# Mutating a minibinder against a DUF423-domain-containing protein

The target is a DUF423-domain-containing protein from Kickxellaceae.

Target sequence: MSSLALKCAAVLGASGVALGAYGSHRLKKLGVEPGQIESWGAASRYQLIHAAALLAFSATGRTARYAPALWTAGVTMFSGSIYCLVLNKERFKVLGPVTPLGGLLMIAGWLALLAP

Starting binder sequence: NKIKKIIKKGAKINIKLLKGAIKIDSKMSKDIYDTYIEYLNNPDDKEKRKELKDEIIYKTNGLQQTQTHFFVLMVVVTVITVKRVRREKRKQLQ

Co-folded model of the target and the binder:
Amino acid sequence: MSSLALKCAAVLGASGVALGAYGSHRLKKLGVEPGQIESWGAASRYQLIHAAALLAFSATGRTARYAPALWTAGVTMFSGSIYCLVLNKERFKVLGPVTPLGGLLMIAGWLALLAP
Amino acid sequence: NKIKKIIKKGAKINIKLLKGAIKIDSKMSKDIYDTYIEYLNNPDDKEKRKELKDEIIYKTNGLQQTQTHFFVLMVVVTVITVKRVRREKRKQLQ
Repeated sequence: MSSLALKCAAVLGASGVALGAYGSHRLKKLGVEPGQIESWGAASRYQLIHAAALLAFSATGRTARYAPALWTAGVTMFSGSIYCLVLNKERFKVLGPVTPLGGLLMIAGWLALLAP
Repeated sequence: NKIKKIIKKGAKINIKLLKGAIKIDSKMSKDIYDTYIEYLNNPDDKEKRKELKDEIIYKTNGLQQTQTHFFVLMVVVTVITVKRVRREKRKQLQ
């Protein structure tokens, strides 16, 4: 299961870099409000940090599955919902509550490291 | 002995990354500071103040992005180094 954490780290890491670059260049050219660009940037940074956490977890040899699963699901919900809301708030309005739920899952993932 | 060389190589790469991060961080921080000083020097120009505020937000976002990229790269180097150490330890047990 450490190989699954590594695969998740790779996907989230690569896409996090690409999405961060998109926010810095394309959204600015499209005239997106600075506050929304900041939210997008934060989403990509949370994604990159959790990709790094998954990569580090894959290197520990630990078999516990809860932290990597919660991190992956949580950051996908958190950052993914923000990306959608910035791109088209009206269409993705229903995703508003997904963002804080994703945040809670990420928190739970970090707390799961305390378990043996 | 060979394990020590692997660790030293990884540390060397991370020191280079950290030096690069500090250099770029210093340049970007100065740019943000200069923009903030210009903001303070234009107390009566509402249009200019909004433009400078937006610019500070853009530049701060860019600095934070750069810091995160360096952090992730250093984690990547560390993980690669750990894996190489483990591979070498397994070889020595054969």

Every structure and binding outcome here is computed, and none comes from a measurement.

## Y58E, Q65R and F71S

Would you expect Y58E, Q65R and F71S, in the binder's second helix, to loosen its hold on the target?

Result: Yes, the predicted hold loosens greatly. Originally, binder Tyr58 rests against target Lys28 and Pro34, binder Gln65 hydrogen-bonds to target Ser44 and Arg45, and binder Phe71 grazes target Ala52. The candidate cannot be placed reliably. Its new arginine may repel target Arg45, but no mutation can be blamed alone.

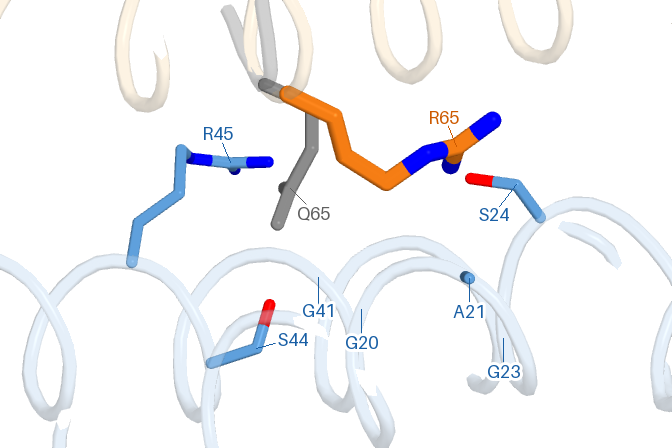
Q65R overlaid on the earlier pose near target Ser44 and Arg45, with the old side chain gray, the new one orange and target residues blue. In every panel, a dashed line is a polar contact in that particular model; some don't hold up in repeat predictions, and the text doesn't count them.

## Y58L

Suppose someone swaps in Y58L alone. Is that an upgrade for binding?

Result: No, it is a large predicted downgrade, with no dependable bound arrangement. In this sequence, the smaller leucine may fail to replace the ring's packing against target Lys28 and Pro34.

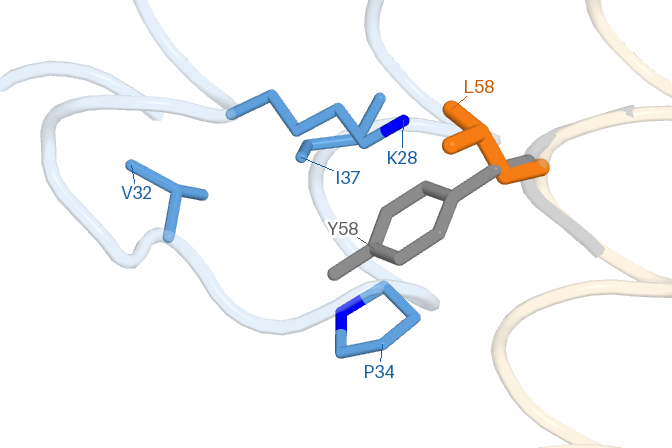
Y58L overlaid on the earlier pose near target Lys28, Pro34 and Ile37.

## T68V

Is the T68V candidate likely to gain or lose affinity?

Result: It is predicted to lose much affinity. Binder Thr68, midway along the interface, lies against target Arg45 and Leu48, whereas the valine candidate has no clear placement. Valine is similar in size but has a methyl in place of the hydroxyl, so polarity may matter beside the charged arginine.

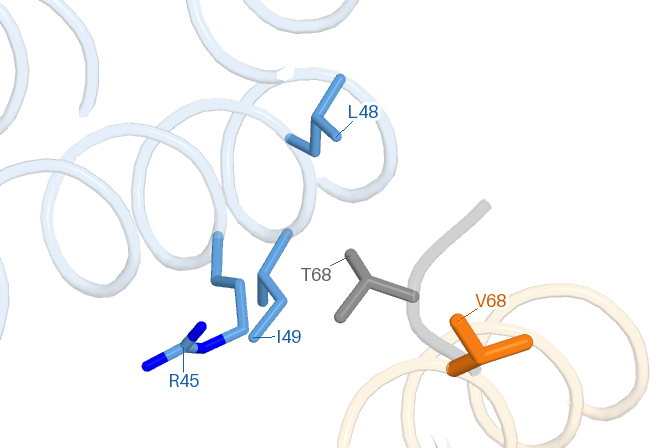
T68V beside target Arg45, Leu48 and Ile49.

## D54V, I57F and R86V

Would you expect D54V, I57F and R86V to loosen the binder's hold?

Result: Yes, the modelled hold loosens sharply, and the docking becomes uncertain. Binder Asp54 and Ile57 meet target Pro34 at one end of the interface, and binder Arg86 hydrogen-bonds to the backbone of target Ala59 at the other. Valine's side chain cannot make that bond, and phenylalanine may crowd the proline, but these effects are not separated.

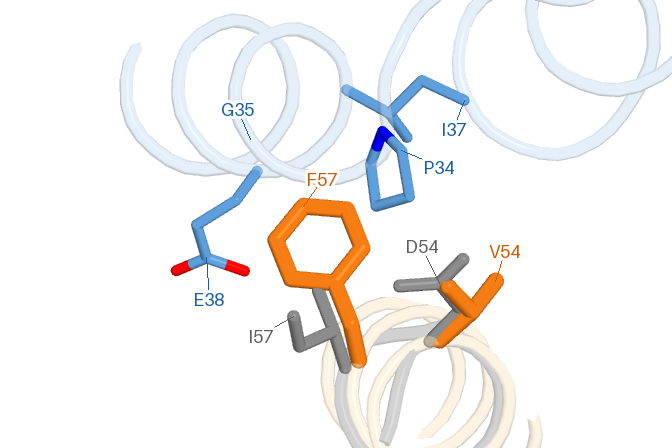
I57F and D54V overlaid on the earlier pose near target Pro34 and Glu38.

## N61Y

Suppose someone swaps in N61Y. Is that an upgrade?

Result: Yes, it is a large predicted upgrade, and N61Y is carried forward. Binder Asn61 hydrogen-bonds to target Arg45. Tyrosine instead bonds to the backbone of target Gly20 and lies against target Gly23, Ser24, Ile37, Trp40 and Gly41. Its ring plausibly fills space left open by the glycines.

Elsewhere, binder Tyr58 gains a hydrogen bond to the backbone of target Lys28 and binder Arg86 meets target Thr60, while binder Asp54 and Tyr58 leave target Pro34.

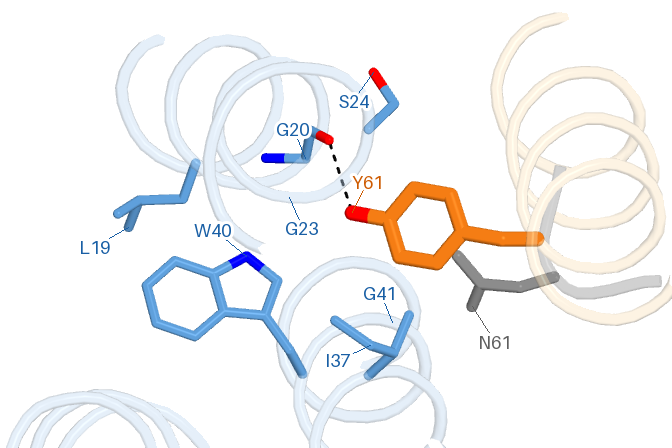
N61Y among target Gly20, Gly23, Ser24, Ile37, Trp40 and Gly41.

## Y58L and V79Y

Is adding Y58L and V79Y likely to raise or lower affinity?

Result: Predicted affinity falls. Binder Leu58 still touches target Lys28 and Ile37 but lacks tyrosine's hydrogen bond. Binder Tyr79 keeps valine's contacts with target Leu55 and Ala59 but loses Ala56. Binder Arg86 also stops packing against target Thr60. These losses may outweigh a new contact between binder Ile57 and target Glu38.

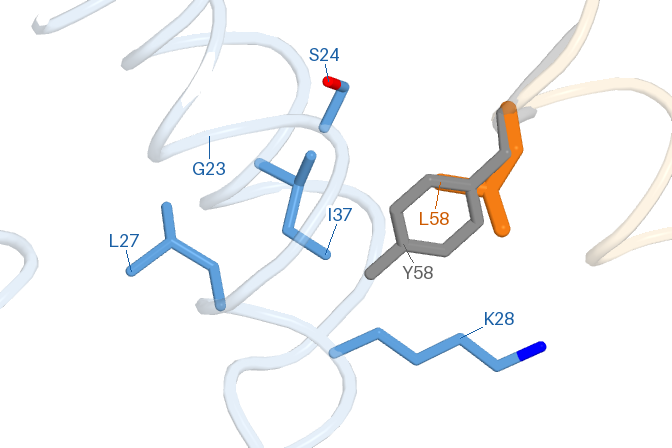
Y58L near target Lys28 and Ile37.

## Y61N and M74R

Would you expect Y61N and M74R to loosen the hold of the best design so far?

Result: No, the predicted hold tightens, and both are kept. Restored binder Asn61 trades the ring's contacts for its bond to target Arg45. Binder Asp54 and Tyr58 return to target Pro34. Tyr58 loses target Ile37 and its bond to target Lys28, and binder Arg86 loses a bond to the backbone of target Thr60.

This candidate differs from the start only by M74R, which therefore accounts for the gain over the start. Neither methionine nor arginine there touches the target consistently, so the contacts do not explain why.

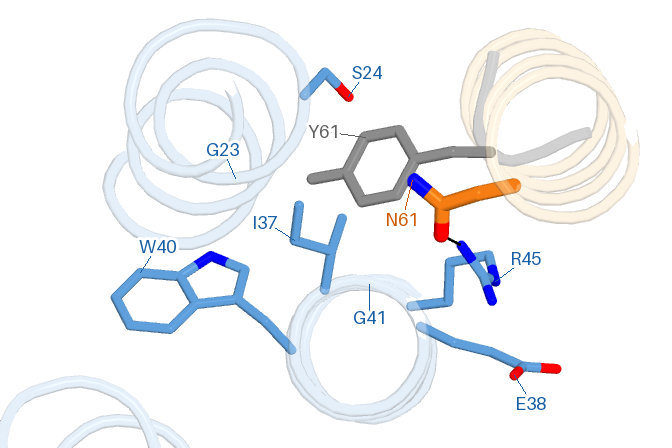
Y61N near target Ile37, Trp40 and Arg45.

## S29A, Y58L and K89L

Suppose someone swaps in S29A, Y58L and K89L. Is that an upgrade?

Result: No, the prediction is more of a wash, and none is kept. Binder positions 29, in the first helix, and 89, in the second, make no lasting target contact before or after. Binder Leu58 retains target Lys28 and Pro34 and adds Ile37. Since Y58L is so costly in the starting design, its effect appears to depend on the surrounding sequence.

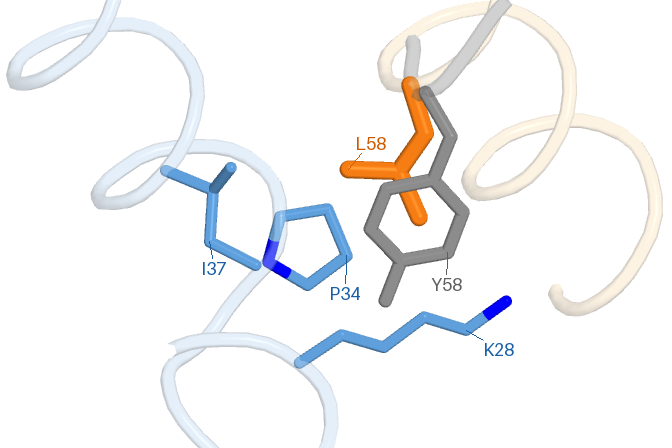
Y58L beside target Lys28, Pro34 and Ile37.

## Y58W, N61R and Q65M

Is a candidate with Y58W, N61R and Q65M likely to gain or lose affinity?

Result: It is expected to lose heavily, and no convincing complex emerges. Binder Asn61 and Gln65 both hydrogen-bond to target Arg45. Arginine brings a like charge and methionine lacks the amide, which may undo that polar cluster. Tryptophan's bulk near target Lys28 and Pro34 could also contribute.

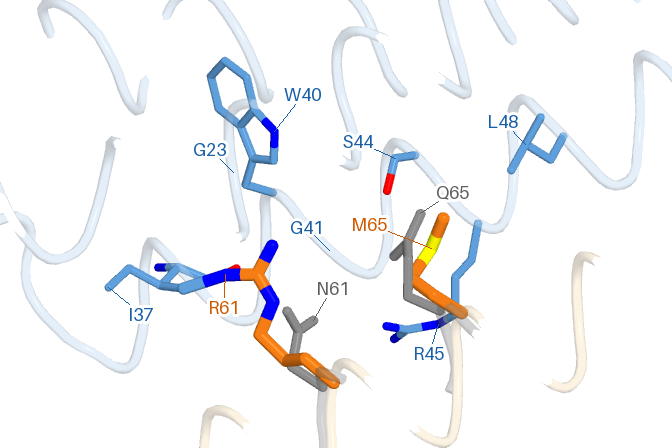
N61R and Q65M near target Trp40, Ser44 and Arg45.

## L63A

Would you expect L63A to loosen the binder's hold?

Result: No, the computed hold is about unchanged, and binder Leu63 stays. Neither side chain steadily engages the target from this second-helix position, which probably explains why shortening it matters little.

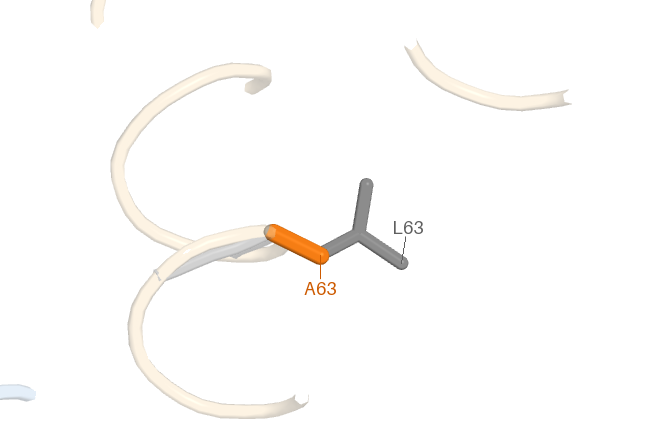
L63A, with no target residue close enough to draw.

## K53E and R74I

Suppose someone swaps in K53E and R74I. Is that an upgrade?

Result: No, it is a steep predicted downgrade that leaves the binder's placement uncertain. Neither binder Lys53 nor Arg74 has a persistent target partner, so contacts offer no explanation. The loss fits the earlier benefit of Arg74, although the charge reversal at 53 may also matter.

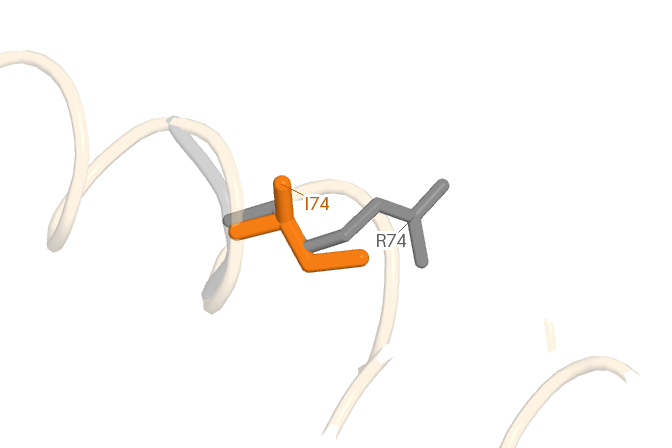
R74I overlaid on the earlier pose, with no target residue close enough to draw.

## V79I and K83E

Is a candidate with V79I and K83E likely to gain or lose affinity?

Result: It is predicted to lose a great deal. Binder Ile79 keeps target Leu55 but exchanges Ala59 for Ala56. Binder position 83 goes from brushing target Leu6 to resting on Met1, and binder Val75 loses target Ala52. This end of the helix may sit less well, through either mutation or both.

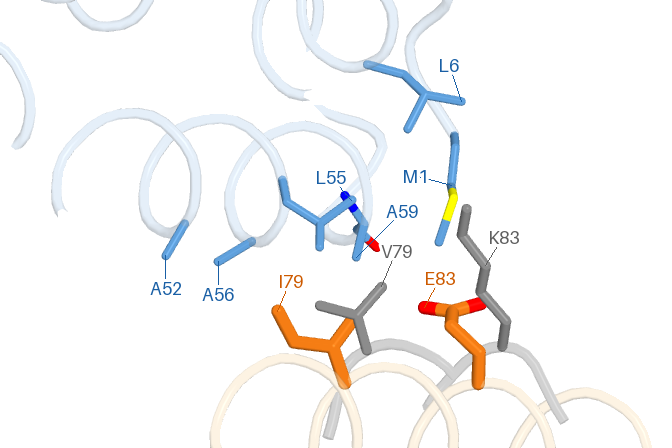
V79I and K83E near target Met1, Leu6, Leu55, Ala56 and Ala59.

## Y58F

Would you expect Y58F to loosen the binder's hold?

Result: No, the predicted hold is about the same, and binder Tyr58 stays. Phenylalanine preserves the packing against target Lys28 and Pro34 and also reaches Ile37, suggesting that the hydroxyl is dispensable in this design.

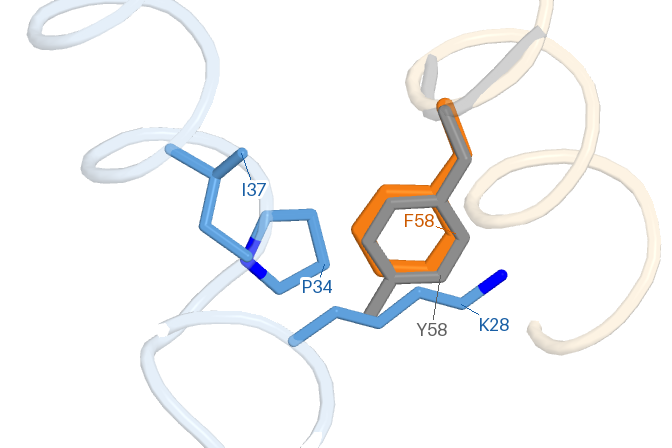
Y58F beside target Lys28, Pro34 and Ile37.

## T68W

Suppose someone swaps in T68W. Is that an upgrade?

Result: No, it is a severe predicted downgrade, without a trustworthy docked structure. Tryptophan may be too large for threonine's place against target Arg45 and Leu48. Given the valine result, this position seems to favor a side chain both small and polar.

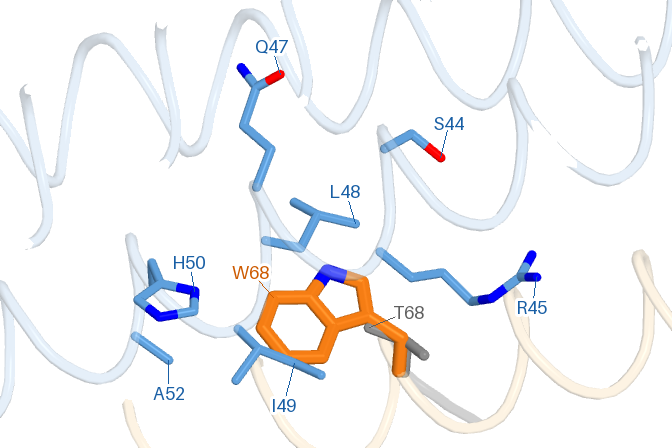
T68W overlaid on the earlier pose near target Arg45, Leu48 and Ile49.

## Y58Q

Is the Y58Q candidate likely to gain or lose affinity?

Result: It is expected to lose affinity. Binder Tyr58 leans on target Lys28 and Pro34, whereas glutamine only skims Lys28. A flexible, polar side chain probably offers too little nonpolar surface for this patch.

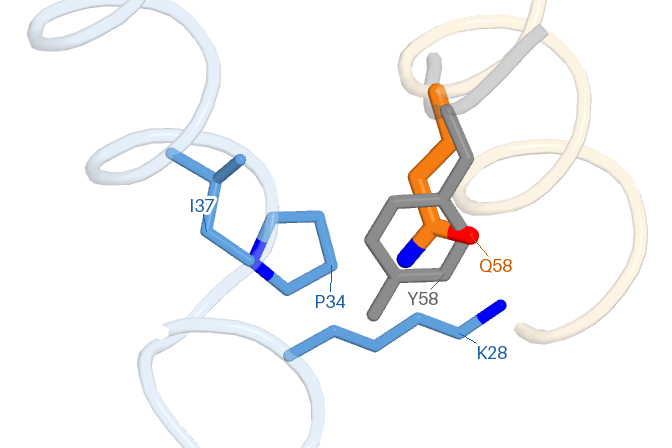
Y58Q near target Lys28, Pro34 and Ile37.

## Y58L, G62D and V79Y

Would you expect Y58L, G62D and V79Y to loosen the binder's hold?

Result: No, the predicted hold tightens, and all three are kept. Binder Gly62 has no regular target partner, but aspartate forms a salt bridge with target Lys28. Binder Leu58 keeps target Pro34 and trades Lys28 for Ile37, while binder Tyr79 covers target Leu55 and Ala59, as valine does.

The charge pair is a plausible source of the gain, since Y58L with V79Y fares worse earlier. That candidate carries Tyr61 and Met74, however, so the comparison does not isolate G62D.

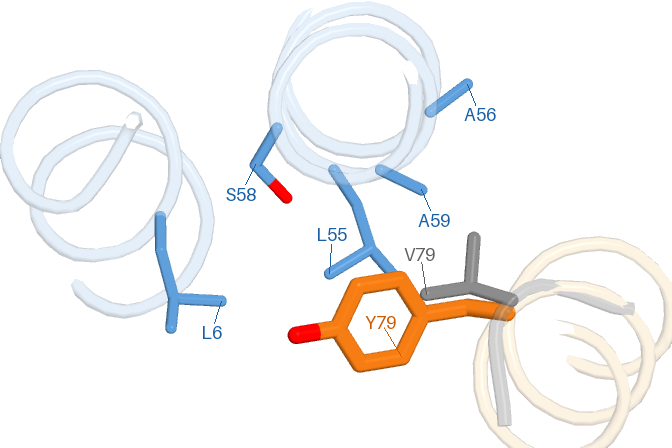
V79Y near target Leu55, Ala56 and Ala59.

## What the predictions favor

The best design overall carries Y58L, G62D, M74R and V79Y. It is predicted to bind far better than the start, with a confidently modelled interface.

Final binder sequence: NKIKKIIKKGAKINIKLLKGAIKIDSKMSKDIYDTYIEYLNNPDDKEKRKELKDEIILKTNDLQQTQTHFFVLRVVVTYITVKRVRREKRKQLQ

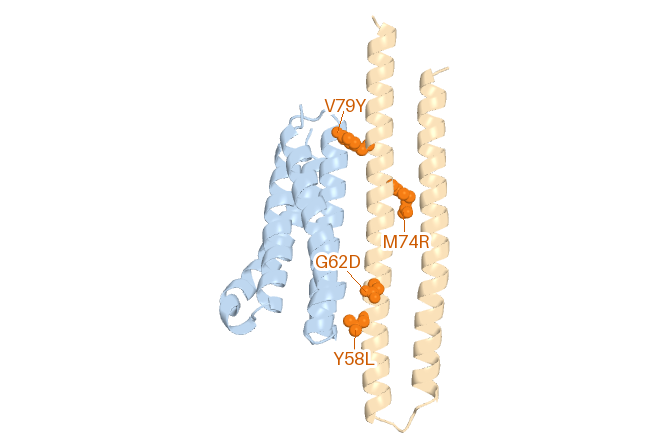
The final complex, with the target pale blue, the binder pale orange and side chains that differ from the start as orange spheres.

The predictions favor one long binder helix laid along the target's helices. At its polar center, binder Asn61, Gln64 and Gln65 offer amides to target Arg45, with Gln65 also bonding to target Ser44 and small, polar binder Thr68 alongside. Tyrosine is a favorable alternative at 61, though untested with Arg74.

At one end, binder Asp54, Ile57 and a leucine or aromatic ring at 58 cover target Pro34, while acidic binder Asp62 pairs with target Lys28. Leucine at 58 suits only some sequences. Toward the other end, binder Val72, Val75 and Tyr79 supply nonpolar surface for target Leu48, Ala52, Leu55 and Ala59, and binder Arg86 bonds to that last residue's backbone. Binder Arg74 is favored without an evident contact.

The predictions disfavor valine or tryptophan at binder position 68 and glutamine at 58. On evidence from combined mutations only, they also argue against placing arginine at 61 or 65, replacing Arg74 or Arg86, and pairing V79I with K83E.